Q: The target is an HTH arsR-type domain-containing protein: MEKTILPSEIVNIEDIFSSRGRAKIIKLLALRDELNISKIVDLTGLNHLSVKTHLIFFKGINFVQEKKFGRIRIYRFKTENLKAKALKNLIQFWEYENGL

The starting minibinder is: ESEEEKAFKAILKKFAIAYDDGNGKEFLEELGKKYSKEDLLDFFKFAEKTAKEEIKKGGEEYGDEDFDPAEDQVEKFFKKVTLEELEKIFGKN

Modelled complex:
């Protein structure tokens, strides 16, 4: 069994931004709230294995919820997580200043 | 799953991330310093097998509308990288 991130593990902010692809995914979900994996792949241009690996990370640190409807999986940004909510607010202000 | 397969799977995940970040070539060059040509061939065979399995699994886990095997960048990437990078690695070694 591969190593899993324990729910109580300390999450350093640099782990959130440890790769450009990871940053793209969390920014996208913070702005769009929820998407399925194929839409995340399409909108980021990243490969499926990379996206899946990053989503497992965000699910493990409780920033993203995986919702299952039969075989369809939707990834939702968890604003009930206070660190995630703060990140969403930061991203929204940043993108607003960029003229979004 | 063997200990070798676990190690290759971990390397494959890191490579996929490195490739998306623009560091794929550097990752392969560093990998070539650590592994023999035979080991690298085994890794690329494992990568191709894994990409095919992930496409099949994606159709089963995510549904047809959430997964397009014909446009799966993982499969296209590892096929393309394997051909070109293998020629570079083994043609110079």
């Amino acid at each position: 069994m591969e190593k899993t991130i324990l729910p109580s593990e300390i999450v350093n902010i640099e782990d959130i931004f440890s790769s450009r692809g990871r940053a793209k995914i969390i920014k996208l979900l913070a702005l769009r709230d929820e998407l399925n994996i194929s839409k995340i792949v399409d909108l980021t241009g990243l490969n499926h294995l990379s996206v899946k690996t990053h989503l497992i990370f965000f699910k493990g640190i409780n920033f993203v919820q995986e919702k299952k409807f039969g075989r369809i999986r939707i990834y939702r940004f968890k604003t009930e997580n206070l660190k995630a909510k703060a990140l969403k607010n930061l991203i929204q202000f940043w993108e607003y200043e960029n003229g979004l | 799953e063997s200990e070798e397969e676990k190690a290759f799977k971990a390397i494959l995940k890191k490579f996929a991330i490195a490739y998306d970040d623009g560091n794929g070539k550097e990752f392969l060059e560093e990998l070539g310093k650590k592994y023999s040509k035979e080991d690298l061939l085994d890794f690329f065979k494992f990568a191709e097998k894994t990409a095919k399995e992930e496409i099949k699994k994606g159709g089963e886990e995510y549904g047809d509308e959430d997964f397009d095997p014909a446009e799966d960048q993982v499969e296209k990437f590892f096929k393309k990288v394997t051909l070109e990078e293998l020629e570079k690695i083994f043609g110079k070694n």

How does it sit?

A: Every structure and outcome here is computed, not measured. The binder's helix 1 lies against the target's Asn47, Leu49 and Ser50. Helix 3 reaches target Lys52 and Arg73, while the following loop and helix 4 meet target His48 and Asn47.

Q: Call the best design so far the parent. Its Val74, in helix 4, rests against target Asn47. Does the p.Val74Leu mutant bind less well?

A: No, it is predicted to bind far better, and becomes the parent. Leu74 touches both Asn47 and Leu49 on the target, its extra length probably supplying hydrophobic contact.

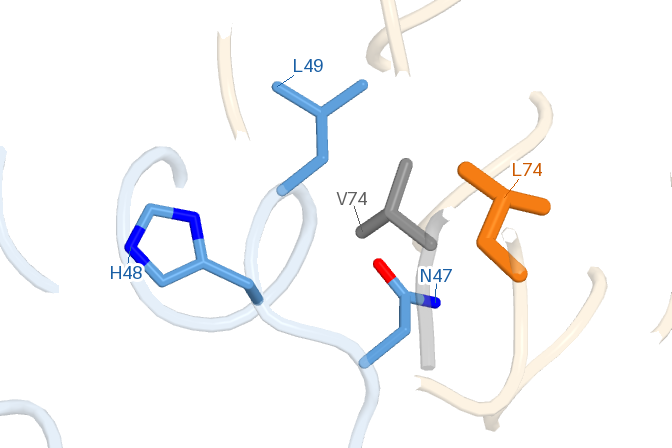
p.Val74Leu near target Asn47, His48 and Leu49, with the old side chain gray, the new orange and target residues blue. These views use one predicted model apiece and draw its polar contacts as dashes; the discussion ignores those that don't recur across predictions.

Q: Binder Asp20 hydrogen-bonds to target Asn47 and Ser50, Gly58 has no steady contact, and Glu61 pairs with target Arg73. Is p.Asp20Thr/p.Gly58Thr/p.Glu61Ala stronger or weaker?

A: Much weaker in prediction, with no reliable placement. Losing the polar contacts may matter, but no substitution is isolated.

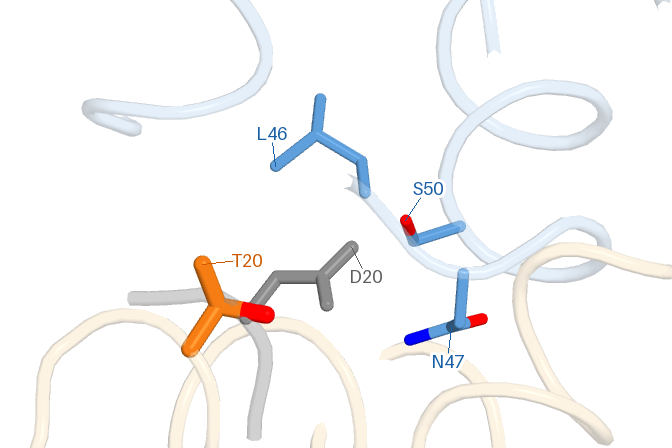
p.Asp20Thr overlaid on the parent's pose, near target Leu46, Asn47 and Ser50.

Q: Glu60, in binder helix 3, grazes target Arg71. Is p.Glu60Leu better, worse or the same?

A: Far worse, as modelled, with no convincing pose. So slight a contact doesn't explain that.

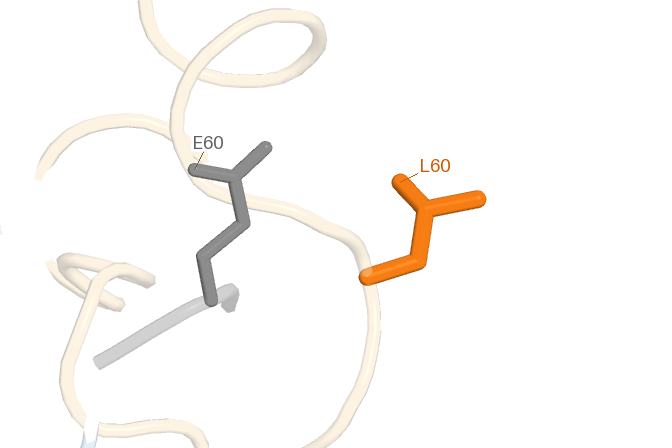
p.Glu60Leu overlaid on the parent's pose.

Q: Lys13, in binder helix 1, brushes target Thr53. Does p.Lys13Tyr hurt binding?

A: Yes, it badly hurts predicted binding, leaving the placement uncertain. A bulky ring may fit poorly at this edge.

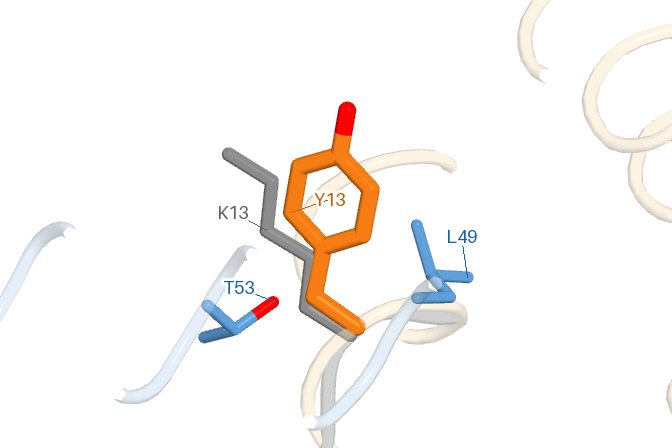
p.Lys13Tyr near target Leu49 and Thr53.

Q: The binder's loop residue Phe67 just reaches target Ser38. Is binding impaired by p.Phe67Ile?

A: Yes, computed binding is impaired. Ile67 meets target Ser38 and His48, but binder Asp72 loses its packing against target Asn47, so the branched side chain may shift the loop.

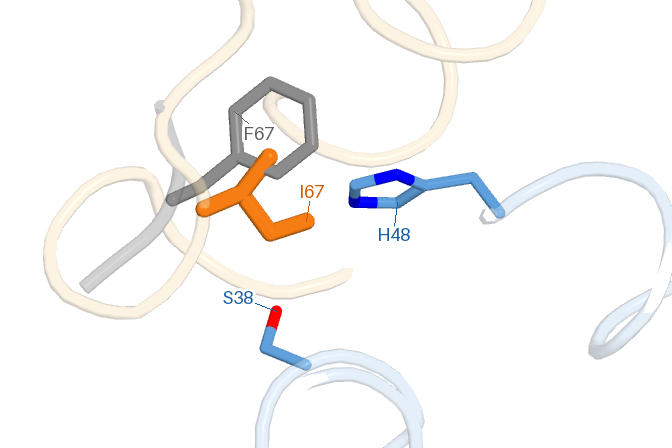
p.Phe67Ile near target Ser38 and His48.

Q: If the binder carried p.Glu60Arg, replacing the glutamate that grazes target Arg71, would binding get stronger?

A: No, it is expected to weaken sharply, with no settled pose. Charge repulsion is conceivable, but wouldn't explain leucine's result here.

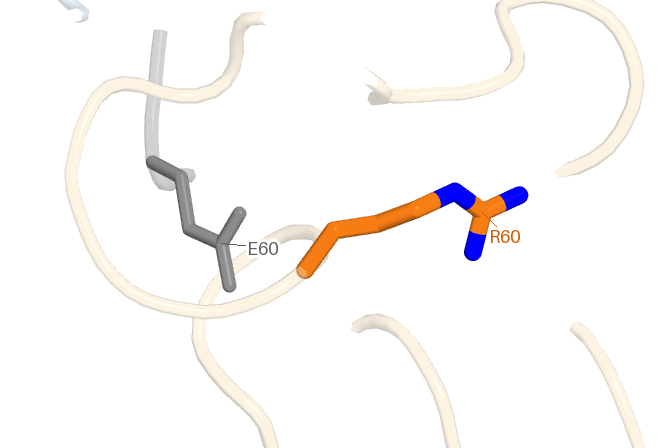
p.Glu60Arg overlaid on the parent's pose.

Q: Binder Leu12 and Leu74 both touch target Leu49, and Glu60 skims target Arg71. Does p.Leu12Ile/p.Glu60Phe/p.Leu74Lys bind less well?

A: Yes, far less well in prediction, and no dependable complex emerges. A charge beside target Leu49 could be costly, though any of the three may contribute.

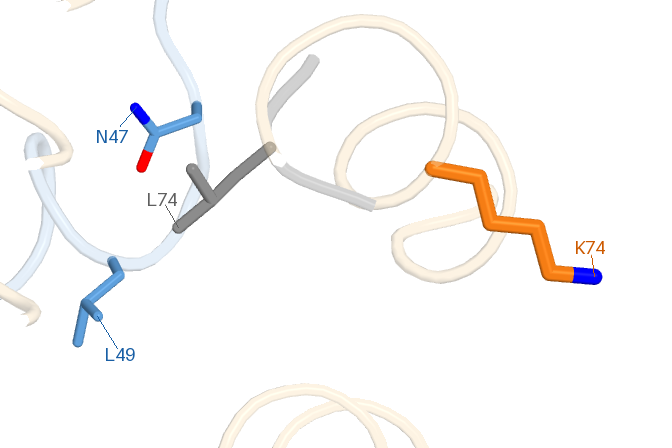
p.Leu74Lys overlaid on the parent's pose, near target Asn47 and Leu49.

Q: In binder helix 3, Glu54 and Glu61 form salt bridges with target Lys52 and Arg73 respectively, and Tyr62 leans on target Ile37. Is p.Glu54Gln/p.Glu61Ile/p.Tyr62Ser stronger or weaker?

A: Much weaker, as computed, without a clear pose. Removing two charges and a ring together probably leaves this helix little grip.

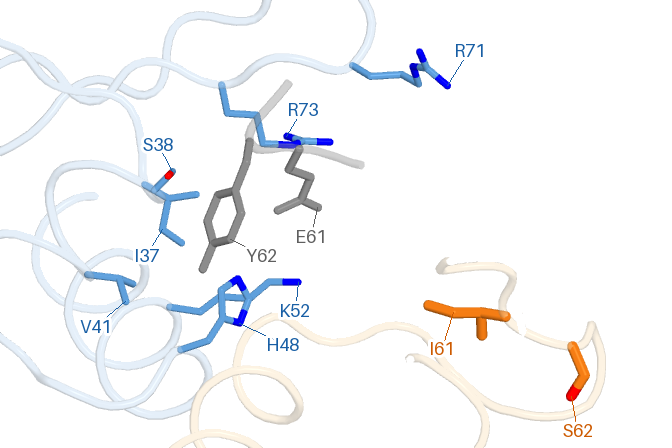
p.Glu61Ile/p.Tyr62Ser overlaid on the parent's pose, near target Ile37, Lys52 and Arg73.

Q: Gly58, in the same helix, has no steady partner. Is p.Gly58Ile better, worse or the same?

A: Better in prediction, and it becomes the parent. Ile58 nestles among target Ile37, His48 and Lys52. Filling that space apparently outweighs losing binder Glu54's salt bridge to target Lys52, and replacing glycine may also steady the helix.

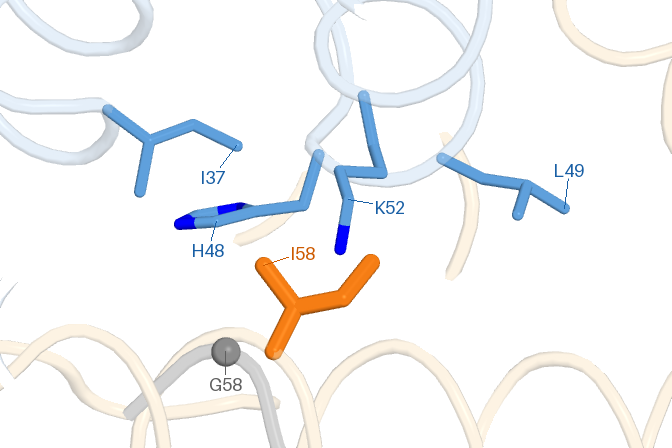
p.Gly58Ile near target Ile37, His48, Leu49 and Lys52.

Q: Binder Glu60 now hydrogen-bonds through its backbone to target Arg71. Does p.Glu60Leu hurt this parent?

A: No, predicted binding is essentially unchanged, and the parent stays. Leu60 only brushes target Arg71, while binder Ile58 gains target Leu49. Perhaps Ile58 anchors the helix enough to tolerate a previously damaging substitution.

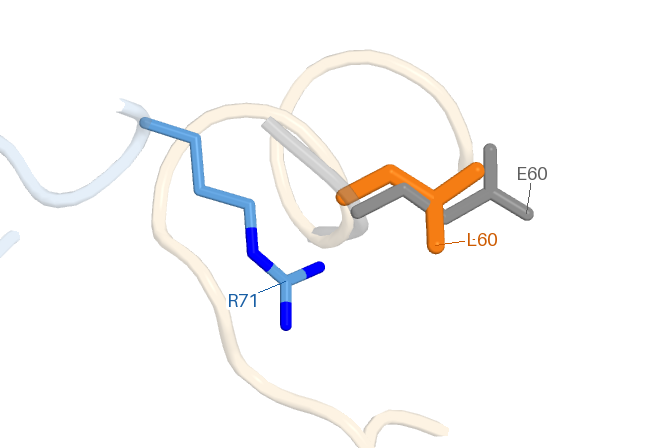
p.Glu60Leu near target Arg71.

Q: Glu48, in binder helix 3, has no steady contact, Glu60 has that backbone bond, and Leu74 touches target Asn47 and Leu49. Is binding impaired by p.Glu48Lys/p.Glu60Leu/p.Leu74Phe?

A: Not at all; modelled binding is enhanced, and all three carry forward. Lys48 finds no steady partner, Leu60 keeps the backbone bond, and Phe74 covers the same target pair. Elsewhere, binder Ile58 gains target Leu49, Glu65 forms a salt bridge with target Arg71, and Gln73 hydrogen-bonds to target Gly45's backbone. The larger ring may help, but the credit can't be divided.

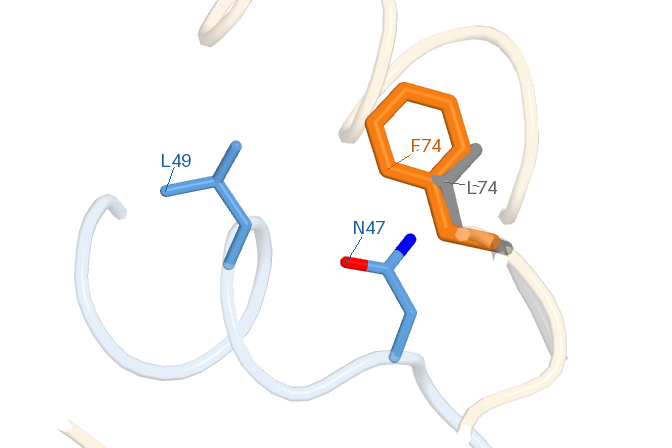
p.Leu74Phe near target Asn47 and Leu49.

Q: Ile17, in binder helix 1, lies against target Ser50, Thr53 and His54. With p.Ile17Lys, would binding get stronger?

A: No, it is predicted to weaken greatly, with no trustworthy placement. This snug site probably resists burying a charge.

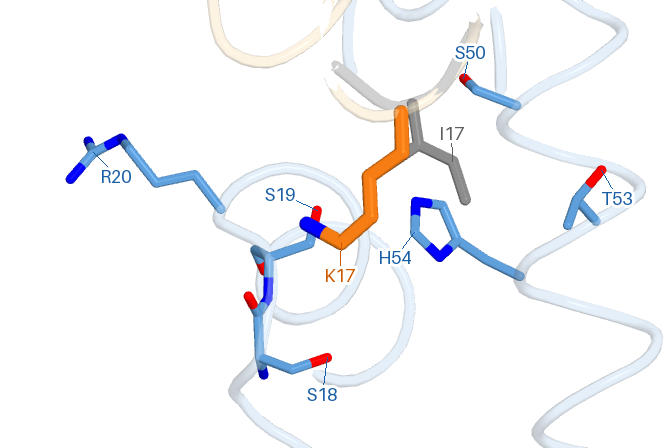
p.Ile17Lys overlaid on the parent's pose, near target Ser50, Thr53 and His54.

Q: Asp20, also in helix 1, touches target Leu46 and hydrogen-bonds to target Ser50 and Asn47, including the latter's backbone. Does p.Asp20Ser bind less well?

A: Yes, far less well, as computed, and the pose is unresolved. Short, neutral serine probably cannot reproduce the carboxylate's hydrogen-bond network.

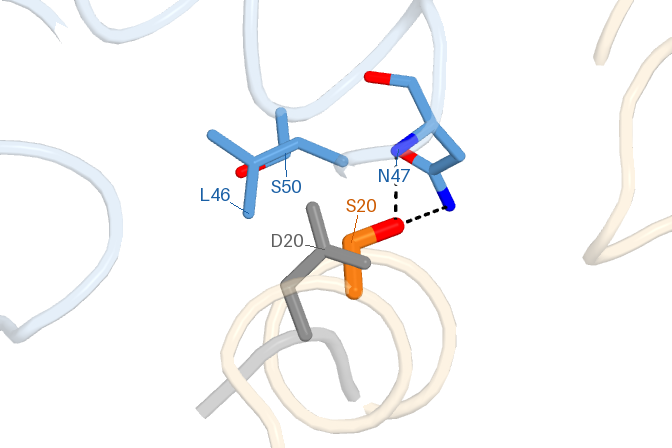
p.Asp20Ser near target Leu46, Asn47 and Ser50.

Q: Binder Glu61 now pairs with target Lys52 and shares a backbone hydrogen bond with target Arg73. Is p.Glu61Leu stronger or weaker?

A: Neither; it is predicted about on par, and isn't kept. Leu61 skims target Arg71, Ile72 and Arg73. Binder Tyr62 trades target Ser38 for Arg73 and Tyr75, possibly offsetting the lost bonds.

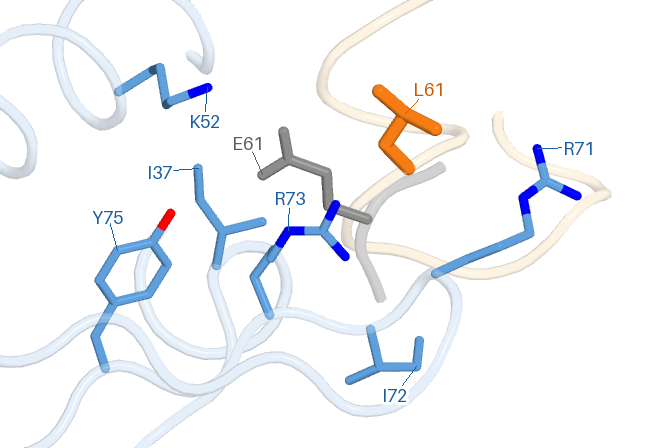
p.Glu61Leu near target Lys52, Arg71, Ile72 and Arg73.

Q: Binder Glu54 grazes target Leu49, Phe67 now rests on target His48, and Phe74 covers target Asn47 and Leu49. Is p.Glu54Asp/p.Phe67Asn/p.Phe74Ile better, worse or the same?

A: Far worse in prediction, with no credible pose. Losing both rings plausibly strips away packing, though the effects aren't separable.

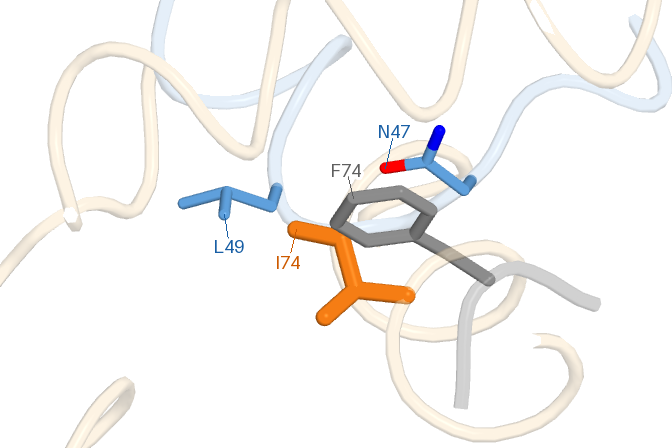
p.Phe74Ile overlaid on the parent's pose, near target Asn47 and Leu49.

Q: Binder Lys13 lightly touches target Leu49 and Thr53. Does p.Lys13Glu hurt binding?

A: No, computed binding is essentially unchanged, and the parent stays. Glu13 makes the same glancing contacts, suggesting that tyrosine's problem is shape rather than lost charge.

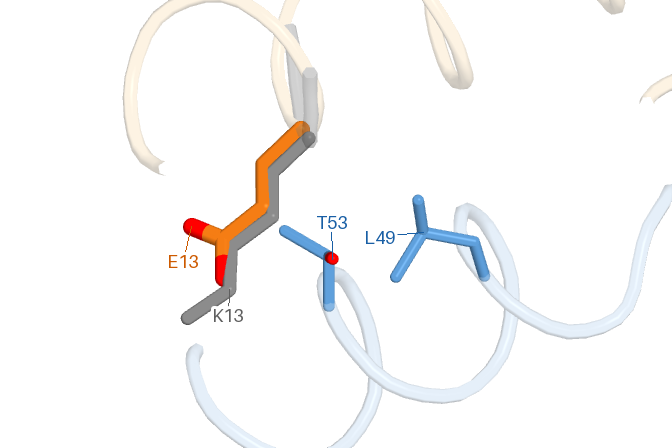
p.Lys13Glu near target Leu49 and Thr53.

Q: Is binding impaired by p.Ile17Thr, where isoleucine meets target Ser50, Thr53 and His54?

A: Yes, predicted binding is impaired. Of those partners, Thr17 keeps only His54. A smaller, more polar side chain probably underfills the site.

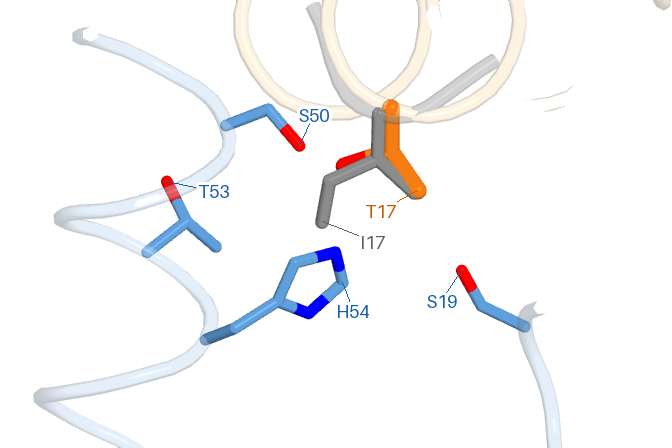
p.Ile17Thr near target Ser50, Thr53 and His54.

Q: Binder Ile58 sits among target Ile37, His48, Leu49 and Lys52. With p.Ile58Leu, would binding get stronger?

A: No, it is expected to weaken greatly. Leu58 loses target Ile37 and Leu49, and the binder also loses Glu61's backbone bond and Glu65's salt bridge. These side chains are isomers, so branching seems decisive.

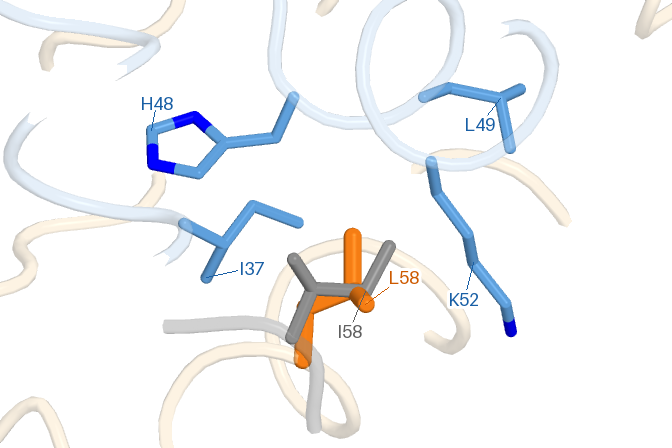
p.Ile58Leu near target Ile37, His48, Leu49 and Lys52.

Q: Does p.Ile17Glu, replacing the isoleucine against target Ser50, Thr53 and His54, bind less well?

A: Yes, far less well, as modelled. Glu17 hydrogen-bonds through its backbone to target Ser50 but packs only against target His54, and binder Ala16, Asp20 and Ile58 also lose packing. Like lysine and threonine, it suggests this site needs hydrophobic bulk.

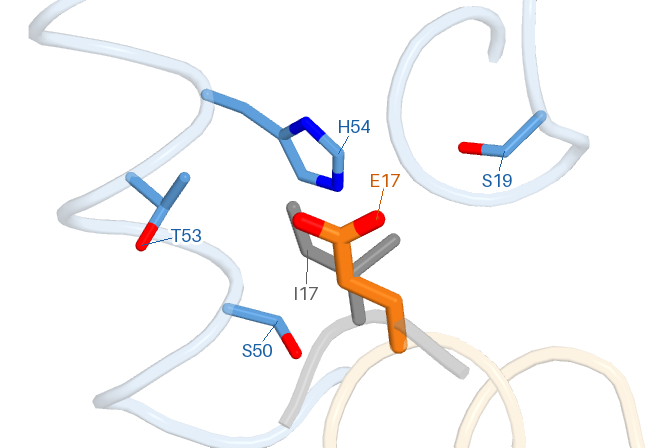
p.Ile17Glu near target Ser50, Thr53 and His54.

Q: Which design is best overall?

A: The one carrying p.Glu48Lys/p.Gly58Ile/p.Glu60Leu/p.Val74Phe, predicted to bind far better than the start, with a confidently modelled interface: ESEEEKAFKAILKKFAIAYDDGNGKEFLEELGKKYSKEDLLDFFKFAKKTAKEEIKKIGLEYGDEDFDPAEDQFEKFFKKVTLEELEKIFGKN

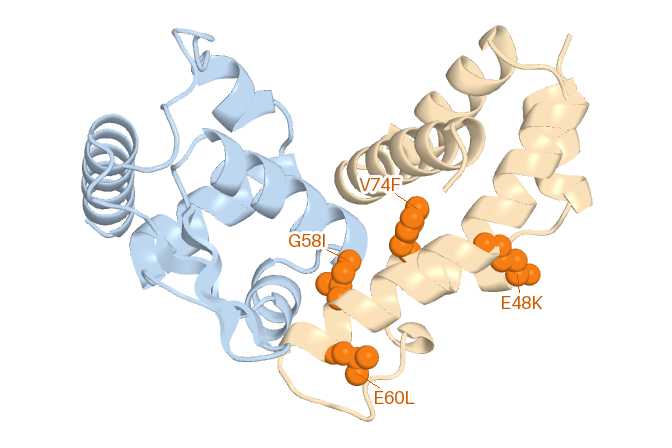
The final complex, with the target pale blue, the binder pale orange and side chains that differ from the start as orange spheres.

Q: What does this target want from a binder?

A: The predictions favor surrounding the target's Asn47 to His54 stretch with closely fitted side chains. On the binder, that means aspartate at 20 for hydrogen bonds, isoleucine at 17 and 58 for shaped hydrophobic packing, phenylalanine at 67, and leucine or phenylalanine at 74 to reach target Leu49.

Binder position 13 tolerates either charge and 61 accepts leucine, whereas 60 accepts leucine only with Ile58 present. The predictions disfavor polar or charged residues at 17, serine at 20, tyrosine at 13, arginine at 60, isoleucine at 67, and even the seemingly conservative leucine at 58.